# Chemistry at the Interface Between a Nanobody and an N(4)-Acetylcytidine Amidohydrolase

The surface covered by the binder is uneven and strongly polar. Acidic side chains stand beside a short apolar patch, and exposed loops offer backbone groups for hydrogen bonding. The target is N(4)-acetylcytidine amidohydrolase from Gammaproteobacteria, possibly one domain of it, and the binder is a 115-residue nanobody. The structures and the effects on binding described here are all computed from predicted complexes, judged at the interface; none has been measured.

Target sequence: MASTAIVPTDITFFERLIPSILAGIKVITIRDEAESHYKPNTIVDLLSNEHGTYYGKLQIISVSPLNFNEINEFHAQQEGMNLPTLKALIKDIYPTTENLYLIEYKLIQ

Starting nanobody sequence: QVQLQESGGGLVQAGGSLRLSCAASGSISGFRFITWYRQAPGKQREWVATMNIRGQIYYASSVEGRFTLSRDNAKNTVYLQMNSLKPEDTAVYYCNLRRRGRNYWGQGTQVTVSS

Structure prediction before any mutation:
């Protein structure tokens, strides 16, 4: 029963993606179910995946299902990368599932 | 660099318990996102449990209350304690560790729960 699930307090990204988040270019992330427990209107610490370095805070705006087949040019724009690059990255991280989640966020000062 | 080996699987009657281990060849204290997945024949690999970088633990609704994820950094080992097992828990169980943008997977361990 998921009703007692802990609300996440952080979100991690590869270090190389953090500059685009801080610039307001990358405003979504696409994750599998293991990383889908974010709650709208909550604030999380922006951390690097490599070392846990703190870079600021994000407010979670929405979390919604997204099948890999539905990833399109609008998502690529919101990720700050071209569509082939985005799809390759997602398959590299999540090679065994097409059932994904779209997480929208905004940077908080 | 890091090699993972799952163990502890086997045949158990419904209602029983098993403790799965995932032993790492290197220190797991620097690993991010410790996750267990499982895959039954003919099905996609499904998420079971995750520990995030801050030690918060999340479980799939199908296992919450029955399974417990933990780690022991001194032994370089991640555990999945599985209680109140059901036939639908039958699957190959895989551990996954993320480090520096890479996923490290074990070979899997078979869990079979008889009715």
């Amino acid at each position: 029963m998921a009703s007692t699930a802990i609300v996440p307090t952080d979100i991690t990204f590869f270090e190389r993606l953090i500059p685009s988040i801080l610039a307001g270019i990358k405003v979504i992330t696409i994750r599998d179910e293991a990383e889908s427990h974010y709650k709208p209107n909550t604030i999380v610490d922006l951390l690097s995946n490599e070392h846990g370095t703190y870079y600021g805070k994000l407010q979670i705006i929405s979390v919604s299902p997204l099948n890999f087949n539905e990833i399109n040019e609008f998502h690529a724009q919101q990720e700050g990368m071209n569509l082939p690059t985005l799809k390759a990255l997602i398959k590299d991280i999540y090679p065994t599932t097409e059932n994904l989640y779209l997480i929208e966020y905004k940077l908080i000062q | 660099q890091v090699q993972l080996q799952e163990s502890g699987g086997g045949l158990v009657q419904a209602g029983g318990s098993l403790r799965l281990s995932c032993a790492a060849s290197g220190s797991i204290s620097g690993f991010r996102f410790i996750t267990w997945y499982r895959q039954a024949p003919g099905k996609q690999r499904e998420w079971v449990a995750t520990m995030n970088i801050r030690g918060q633990i999340y479980y799939a609704s199908s296992v919450e209350g029955r399974f417990t994820l933990s780690r022991d950094n001194a032994k370089n080992t991640v555990y999945l304690q599985m209680n109140s097992l059901k036939p639908e828990d039958t699957a190959v169980y895989y551990c996954n560790l993320r480090r520096r943008g890479r996923n490290y997977w074990g070979q899997g361990t078979q869990v079979t729960v008889s009715s």

Residues are numbered sequentially along each chain shown, not by an antibody scheme. In the starting complex, the nanobody's CDR2 lies along target residues Ile6 to Thr12, where binder Arg54 forms a salt bridge with target Asp45. CDR1 and CDR3 face target Glu35, Glu50, His51 and Ile93. From the framework, binder Tyr37 hydrogen-bonds to target Asp32, and binder Trp47 rests against target Glu33, Ala34 and His37. Each trial below is compared with the template, the best design so far.

## CDR2 at the Ile6, Pro8 and His37 Patch

Trial 1 makes the replacement p.Tyr58Phe in CDR2. Tyr58 lies against target Ile6, Pro8 and His37, with no hydrogen bond from its hydroxyl to the target. The variant is a better predicted binder and becomes the template, so Phe58 is carried forward. Phe58 keeps all three contacts, while nearby Arg54 loses its hydrogen bonds to target Thr9 and Gln56 gains one to the same residue. A likely reason is that the aromatic ring does the useful work here, and a hydroxyl without a partner adds little beside apolar Ile6 and Pro8.

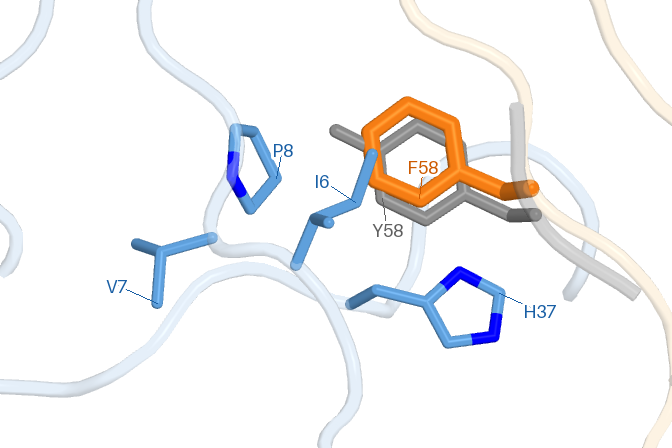
Close-up of p.Tyr58Phe, with the old side chain gray, the new one orange, and target residues Ile6, Val7, Pro8 and His37 blue. Here and below, any dashes link polar atoms that lie close in one sampled model; the text counts only contacts that most of the models share.

Trial 2 joins p.Phe31His+p.Phe58Leu. Phe31, in CDR1, has no steady contact with the target, whereas Phe58 covers target Ile6, Pro8 and His37. The pair is expected to hurt binding badly, and the template is unchanged. His31 still finds no steady partner; Leu58 stays against Ile6 and His37 but no longer reaches Pro8. Leucine's smaller, non-aromatic side chain may cover the patch less well, though the trial cannot divide the loss between the two replacements.

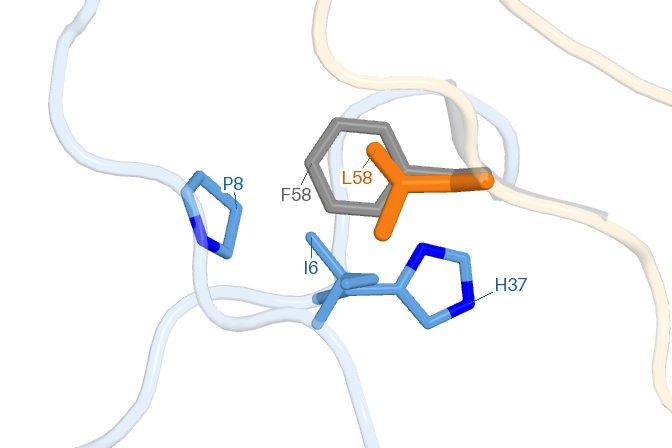
Close-up of p.Phe58Leu, with target residues Ile6, Pro8 and His37.

## CDR3 Beside Glu50 and Ile93, and Its Neighbors in CDR2

Trial 3 moves to CDR3 with p.Arg100Gly+p.Asn103Ile. Arg100 lies against target Glu50. Asn103 touches target Ile93 and hydrogen-bonds to the backbone of Asp92 and Ile93. Predicted affinity increases, and both replacements enter the template. Gly100 has only marginal contact with Glu50, while Ile103 sits against target Phe14 and Ile93, and binder Arg98 gains a hydrogen bond to target Tyr94. The new apolar contact at position 103 may compensate for the lost hydrogen bonds, but the separate contributions of Gly100 and Ile103 remain unknown.

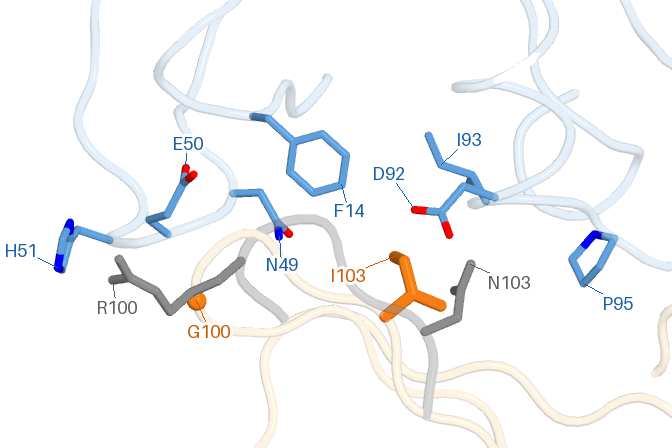
Close-up of p.Arg100Gly and p.Asn103Ile, with target residues Phe14, Asn49, Glu50, His51, Asp92, Ile93 and Pro95.

Trial 4 combines p.Phe58Met+p.Arg98Ser. Phe58 occupies the Ile6, Pro8 and His37 patch. Arg98, in CDR3, forms a salt bridge with target Glu35 and a hydrogen bond to target Tyr94, although target Arg31, of like charge, is close by. The result is a much poorer predicted binder, and the template stays as it was. Neither new side chain is placed reliably by the prediction, so no replacement contacts can be described. Serine is short and uncharged and cannot restore the salt bridge, which may be part of the loss; the share due to Met58 is unresolved.

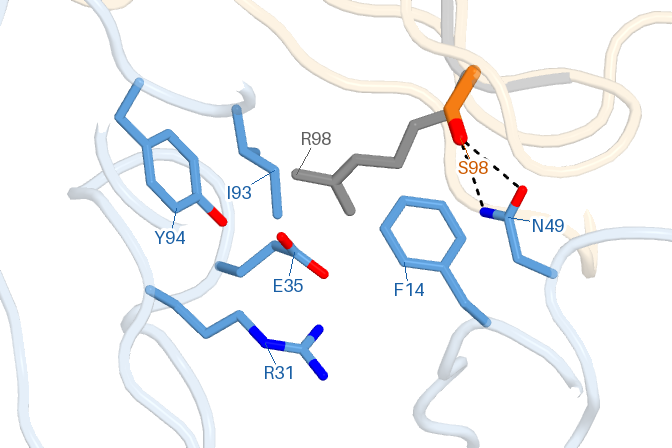
Close-up of p.Arg98Ser, with target residues Phe14, Arg31, Glu35, Asn49, Ile93 and Tyr94.

Trial 5 returns to CDR2 with p.Gln56Trp. Gln56 is held by hydrogen bonds to the backbone of target Val7 and Thr9 and to the Thr9 side chain, and it also lies against Pro8 and Thr9. Predicted affinity falls sharply, leaving the template in place. Trp56 makes only slight contact with target Thr9 and Asp10. The probable cause is the loss of a compact polar side chain that matched this hydrogen-bonding stretch, since the bulky indole recovers none of those bonds.

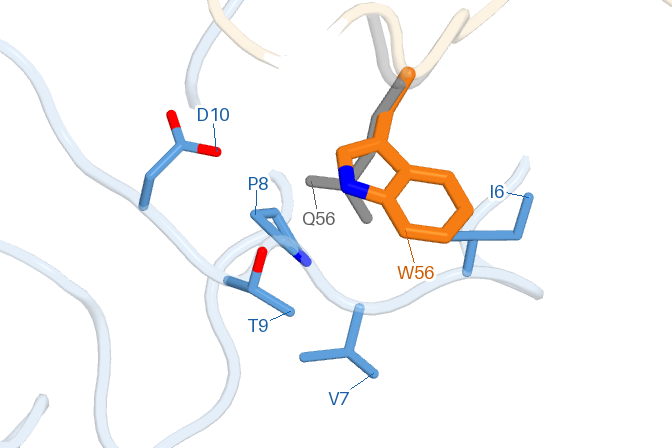
Close-up of p.Gln56Trp, with target residues Ile6, Val7, Pro8, Thr9 and Asp10.

Trial 6 tests p.Arg99Gln in CDR3. Arg99 comes only marginally near target Asn49 and Glu50. Predicted affinity is essentially unchanged, and the template is kept. Gln99 has no steady contact with the target. Removing the positive charge probably matters little because the arginine was not firmly engaged with Glu50.

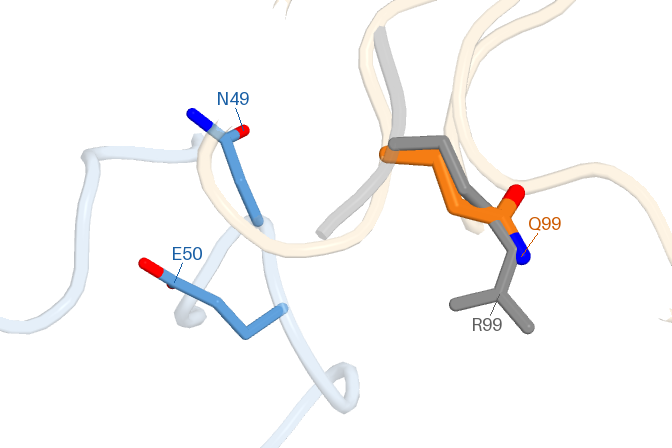
Close-up of p.Arg99Gln, with target residues Asn49 and Glu50.

## CDR1 Beside Glu35, and the End of CDR3

Trial 7 pairs p.Phe33Lys in CDR1 with p.Ile103Gln in CDR3. Phe33 lies against target Glu35, and Ile103 against target Phe14 and Ile93. Together the replacements give a predicted gain, and both are carried into the template. Lys33 forms a salt bridge with Glu35 and both touches and hydrogen-bonds to target Thr12, despite having Arg31 nearby. Gln103 hydrogen-bonds to the backbone of Ile93. Elsewhere, binder Gln44 gains a hydrogen bond to target Asn99 and Arg54 regains its bonds to Thr9, while Arg98 gives up its salt bridge with Glu35. A positive charge facing Glu35 is a plausible source of the gain, though the contribution of Gln103 cannot be separated from it.

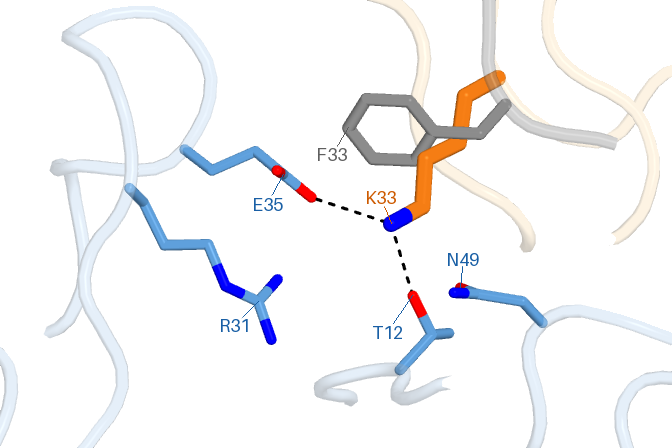
Close-up of p.Phe33Lys, with target residues Thr12, Arg31, Glu35 and Asn49.

Trial 8 introduces p.Gly30Ser in CDR1. Gly30 has no steady contact with the target. The replacement is predicted to make no real difference, so the template does not change. Ser30 is equally without a partner, which fits the neutral result: a small polar group away from the contact surface has little to act on.

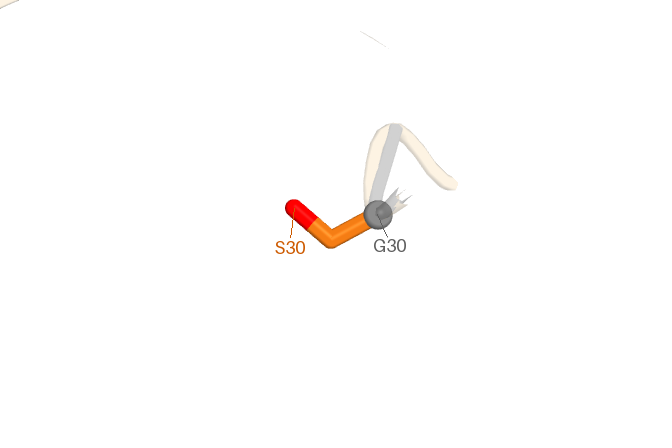
Close-up of p.Gly30Ser, with no target residue close enough to be drawn.

Trial 9 combines p.Tyr59Arg+p.Arg98Gln. Tyr59, in CDR2, has no steady target contact, and Arg98 now has only light contact with target Glu35, Ile93 and Tyr94. The pair is expected to hurt binding severely; the template stands. Arg59 grazes target His37 and Gln98 grazes target Asn49. Lys33 settles against Glu35 but leaves Thr12, and Gln44 loses its hydrogen bond to Asn99. These modest changes do not fully explain so large a predicted loss, nor do they show which replacement causes it.

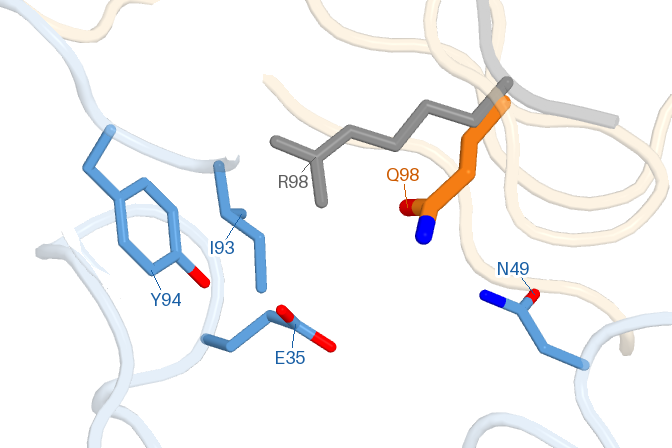
Close-up of p.Arg98Gln, with target residues Glu35, Asn49, Ile93 and Tyr94.

Trial 10 makes p.Gln103Asn in CDR3, restoring the residue of the starting design. Gln103 hydrogen-bonds to the backbone of target Ile93. Predicted affinity decreases, so Gln103 remains in the template. Asn103 keeps the same bond, but Lys33 loses its contact and hydrogen bond with Thr12, and Arg54 loses its bond to the Thr9 backbone. Arg98 recovers a salt bridge with Glu35, evidently without making up the difference. Asparagine is shorter than glutamine, and the loss may arise indirectly, through these neighboring changes.

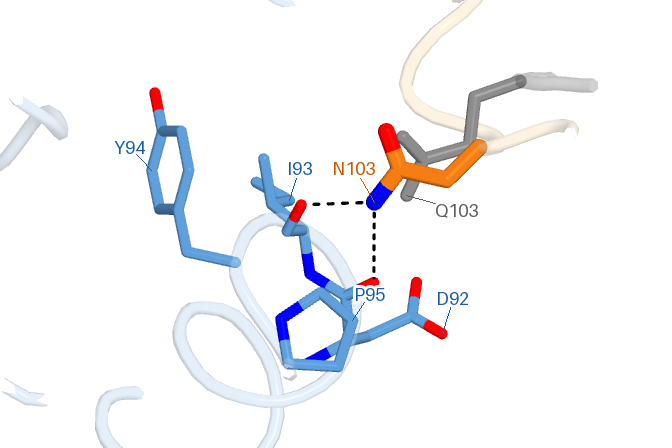
Close-up of p.Gln103Asn, with target residues Asp92, Ile93, Tyr94 and Pro95.

## Across the Loops, from Thr12 to Glu50

Trial 11 joins p.Lys33Asn+p.Phe58Leu. Lys33 holds target Glu35 through a salt bridge and Thr12 through a hydrogen bond, while Phe58 covers Ile6, Pro8 and His37. This is a far poorer predicted binder, and neither replacement is kept. Asn33 only grazes Glu35, and Leu58 retains just His37. Arg54 also loses its hydrogen bonds to Thr9, although Arg32 gains one to the backbone of His51, and Ile53 and Gln56 find new contacts with target Leu47 and Ile6. Loss of the positive charge opposite Glu35 and of the aromatic ring could both contribute, in proportions the trial leaves open.

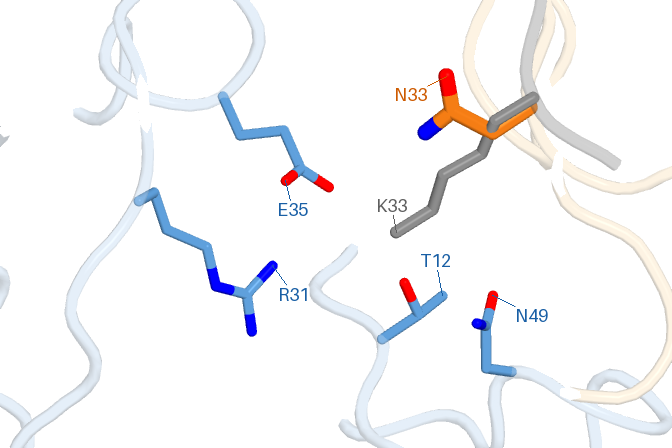
Close-up of p.Lys33Asn, with target residues Thr12, Arg31, Glu35 and Asn49.

Trial 12 tests p.Arg32Lys in CDR1. Arg32 lies against target His51. Predicted affinity is about the same as the template's, and the template is retained. Lys32 leaves His51 and comes only lightly near Asn49. Both side chains are long and positively charged, which may be why the exchange is tolerated.

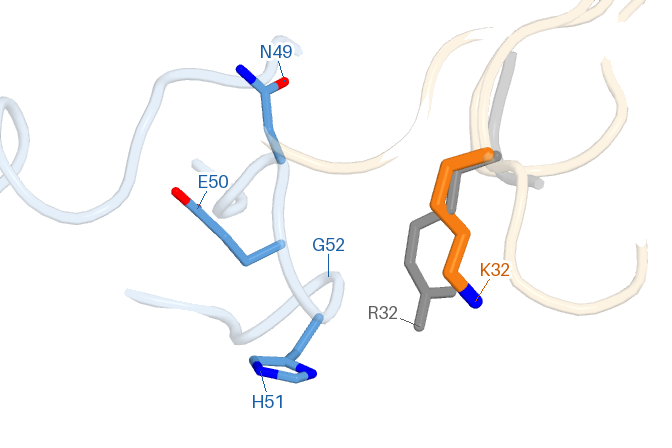
Close-up of p.Arg32Lys, with target residues Asn49, Glu50, His51 and Gly52.

Trial 13 fills out CDR3 with p.Gly100Val+p.Gly101Leu. Gly100 has marginal contact with target Phe14, Asn49 and Glu50, and Gly101 with Phe14. The variant is a poorer predicted binder, and both glycines stay. Val100 lies against Glu50 and Leu101 against Phe14. Arg32 exchanges its contact with His51 for hydrogen bonds to the backbone of Asn49 and Glu50, and Lys33 moves from Thr12 onto Glu35. The added bulk may disturb neighboring contacts more than it helps, but the two positions are not separated.

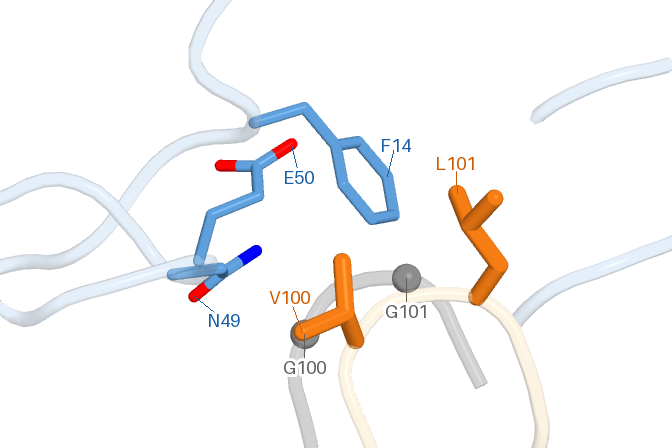
Close-up of p.Gly100Val and p.Gly101Leu, with target residues Phe14, Asn49 and Glu50.

Trial 14 brings together p.Arg32Lys+p.Asn52Asp. Arg32 lies against target His51, and Asn52, in CDR2, only just meets target Asp10. A large predicted loss follows, and the template is unchanged. Lys32 keeps the His51 contact, but Asp52 places a negative charge close to Asp10. Hydrogen bonds from Arg54 to the Thr9 backbone and from Gln56 to the Val7 backbone disappear, despite new contacts with target Ala2 and Ser3. Since p.Arg32Lys alone is neutral, suspicion falls on Asp52 and its like-charge repulsion, although an effect of the combination is possible.

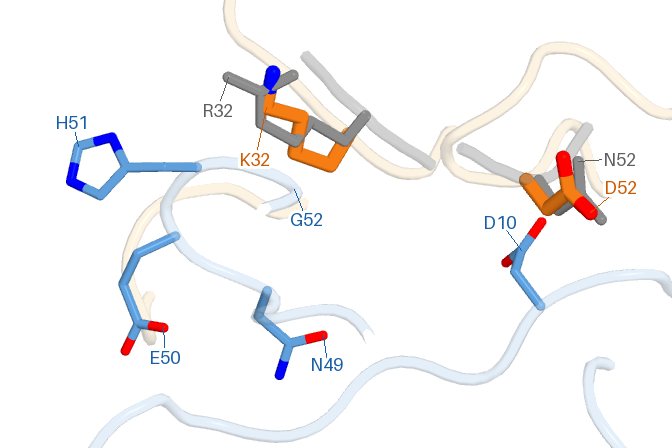
Close-up of p.Arg32Lys and p.Asn52Asp, with target residues Asp10, Asn49, Glu50, His51 and Gly52.

Trial 15 makes p.Gly100Pro alone. Gly100 has only light contact with target Phe14, Asn49 and Glu50. Predicted affinity is lower, and glycine is retained. Pro100 gains firmer contact with Asn49 and Glu50, yet Arg32 and Lys33 rearrange just as they do with Val100 and Leu101, Lys33 again leaving Thr12. The likely inference is that a larger residue at position 100 disturbs the neighboring CDR1 contacts.

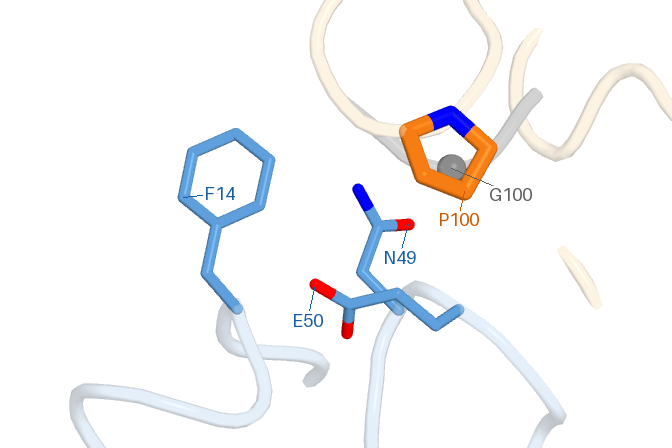
Close-up of p.Gly100Pro, with target residues Phe14, Asn49 and Glu50.

Trial 16 pairs p.Thr35Pro in CDR1 with p.Ile57Val in CDR2. Thr35 lightly meets target Ala34, and Ile57 lightly meets target Ile6. The pair is expected to hurt binding, so the template persists. Pro35 and Val57 keep the same slight contacts. Gln44 loses its hydrogen bond to Asn99 and Arg45 its contact with target Thr96, while Arg32, Lys33 and Gln56 gain contacts. The direct contacts offer no clear reason, and the effects of the two replacements remain joined.

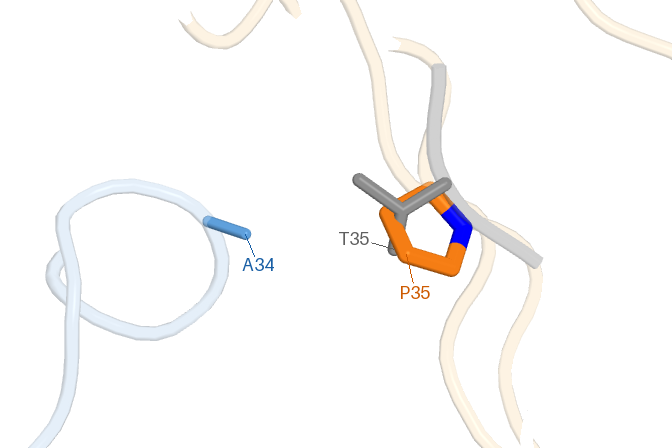
Close-up of p.Thr35Pro, with target residue Ala34.

## The Final Complex

The best design is the template established in trial 7. Relative to the starting nanobody it carries p.Phe33Lys+p.Tyr58Phe+p.Arg100Gly+p.Asn103Gln, and it is a far better predicted binder. Its interface is predicted with confidence, but whether it binds in reality is unknown.

Final nanobody sequence: QVQLQESGGGLVQAGGSLRLSCAASGSISGFRKITWYRQAPGKQREWVATMNIRGQIFYASSVEGRFTLSRDNAKNTVYLQMNSLKPEDTAVYYCNLRRGGRQYWGQGTQVTVSS

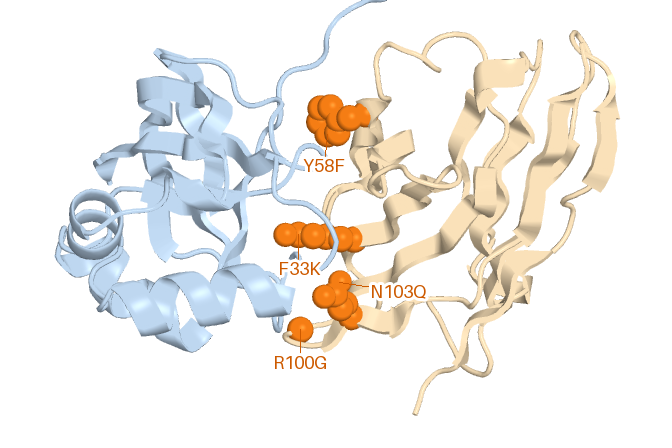
The whole final complex, with the target pale blue, the binder pale orange, and the side chains that differ from the start shown as orange spheres.

## What This Target Wants from a Binder

The predictions favor a CDR2 that combines an aromatic side chain with polar ones. At position 58, phenylalanine is preferred to tyrosine over target Ile6, Pro8 and His37; leucine and methionine appear only in poor combinations, so their own effects are uncertain. At position 56, glutamine suits the hydrogen-bonding stretch from Val7 to Thr9, and tryptophan does not. Arg54 bridges to Asp45 throughout the final interface but was never replaced, so its importance is inferred from contacts alone. An acidic residue at position 52, near Asp10, is best avoided.

In CDR1, a positively charged residue at position 33 suits Glu35 and can also reach Thr12, although the evidence for lysine comes from paired replacements. Position 32 accepts either arginine or lysine. In CDR3, glutamine at position 103 is favored over asparagine, while its advantage over isoleucine is not isolated. Glycine at position 100 is favored over proline, and valine fares poorly in combination. Keeping arginine at position 98 is prudent, since both replacements there accompany large predicted losses, each alongside a second change.

The broader lesson is that more contact is not always better. Bulk at position 100 gains contact with Glu50 yet accompanies a predicted loss, and so a new contact is best weighed against what its neighbors give up.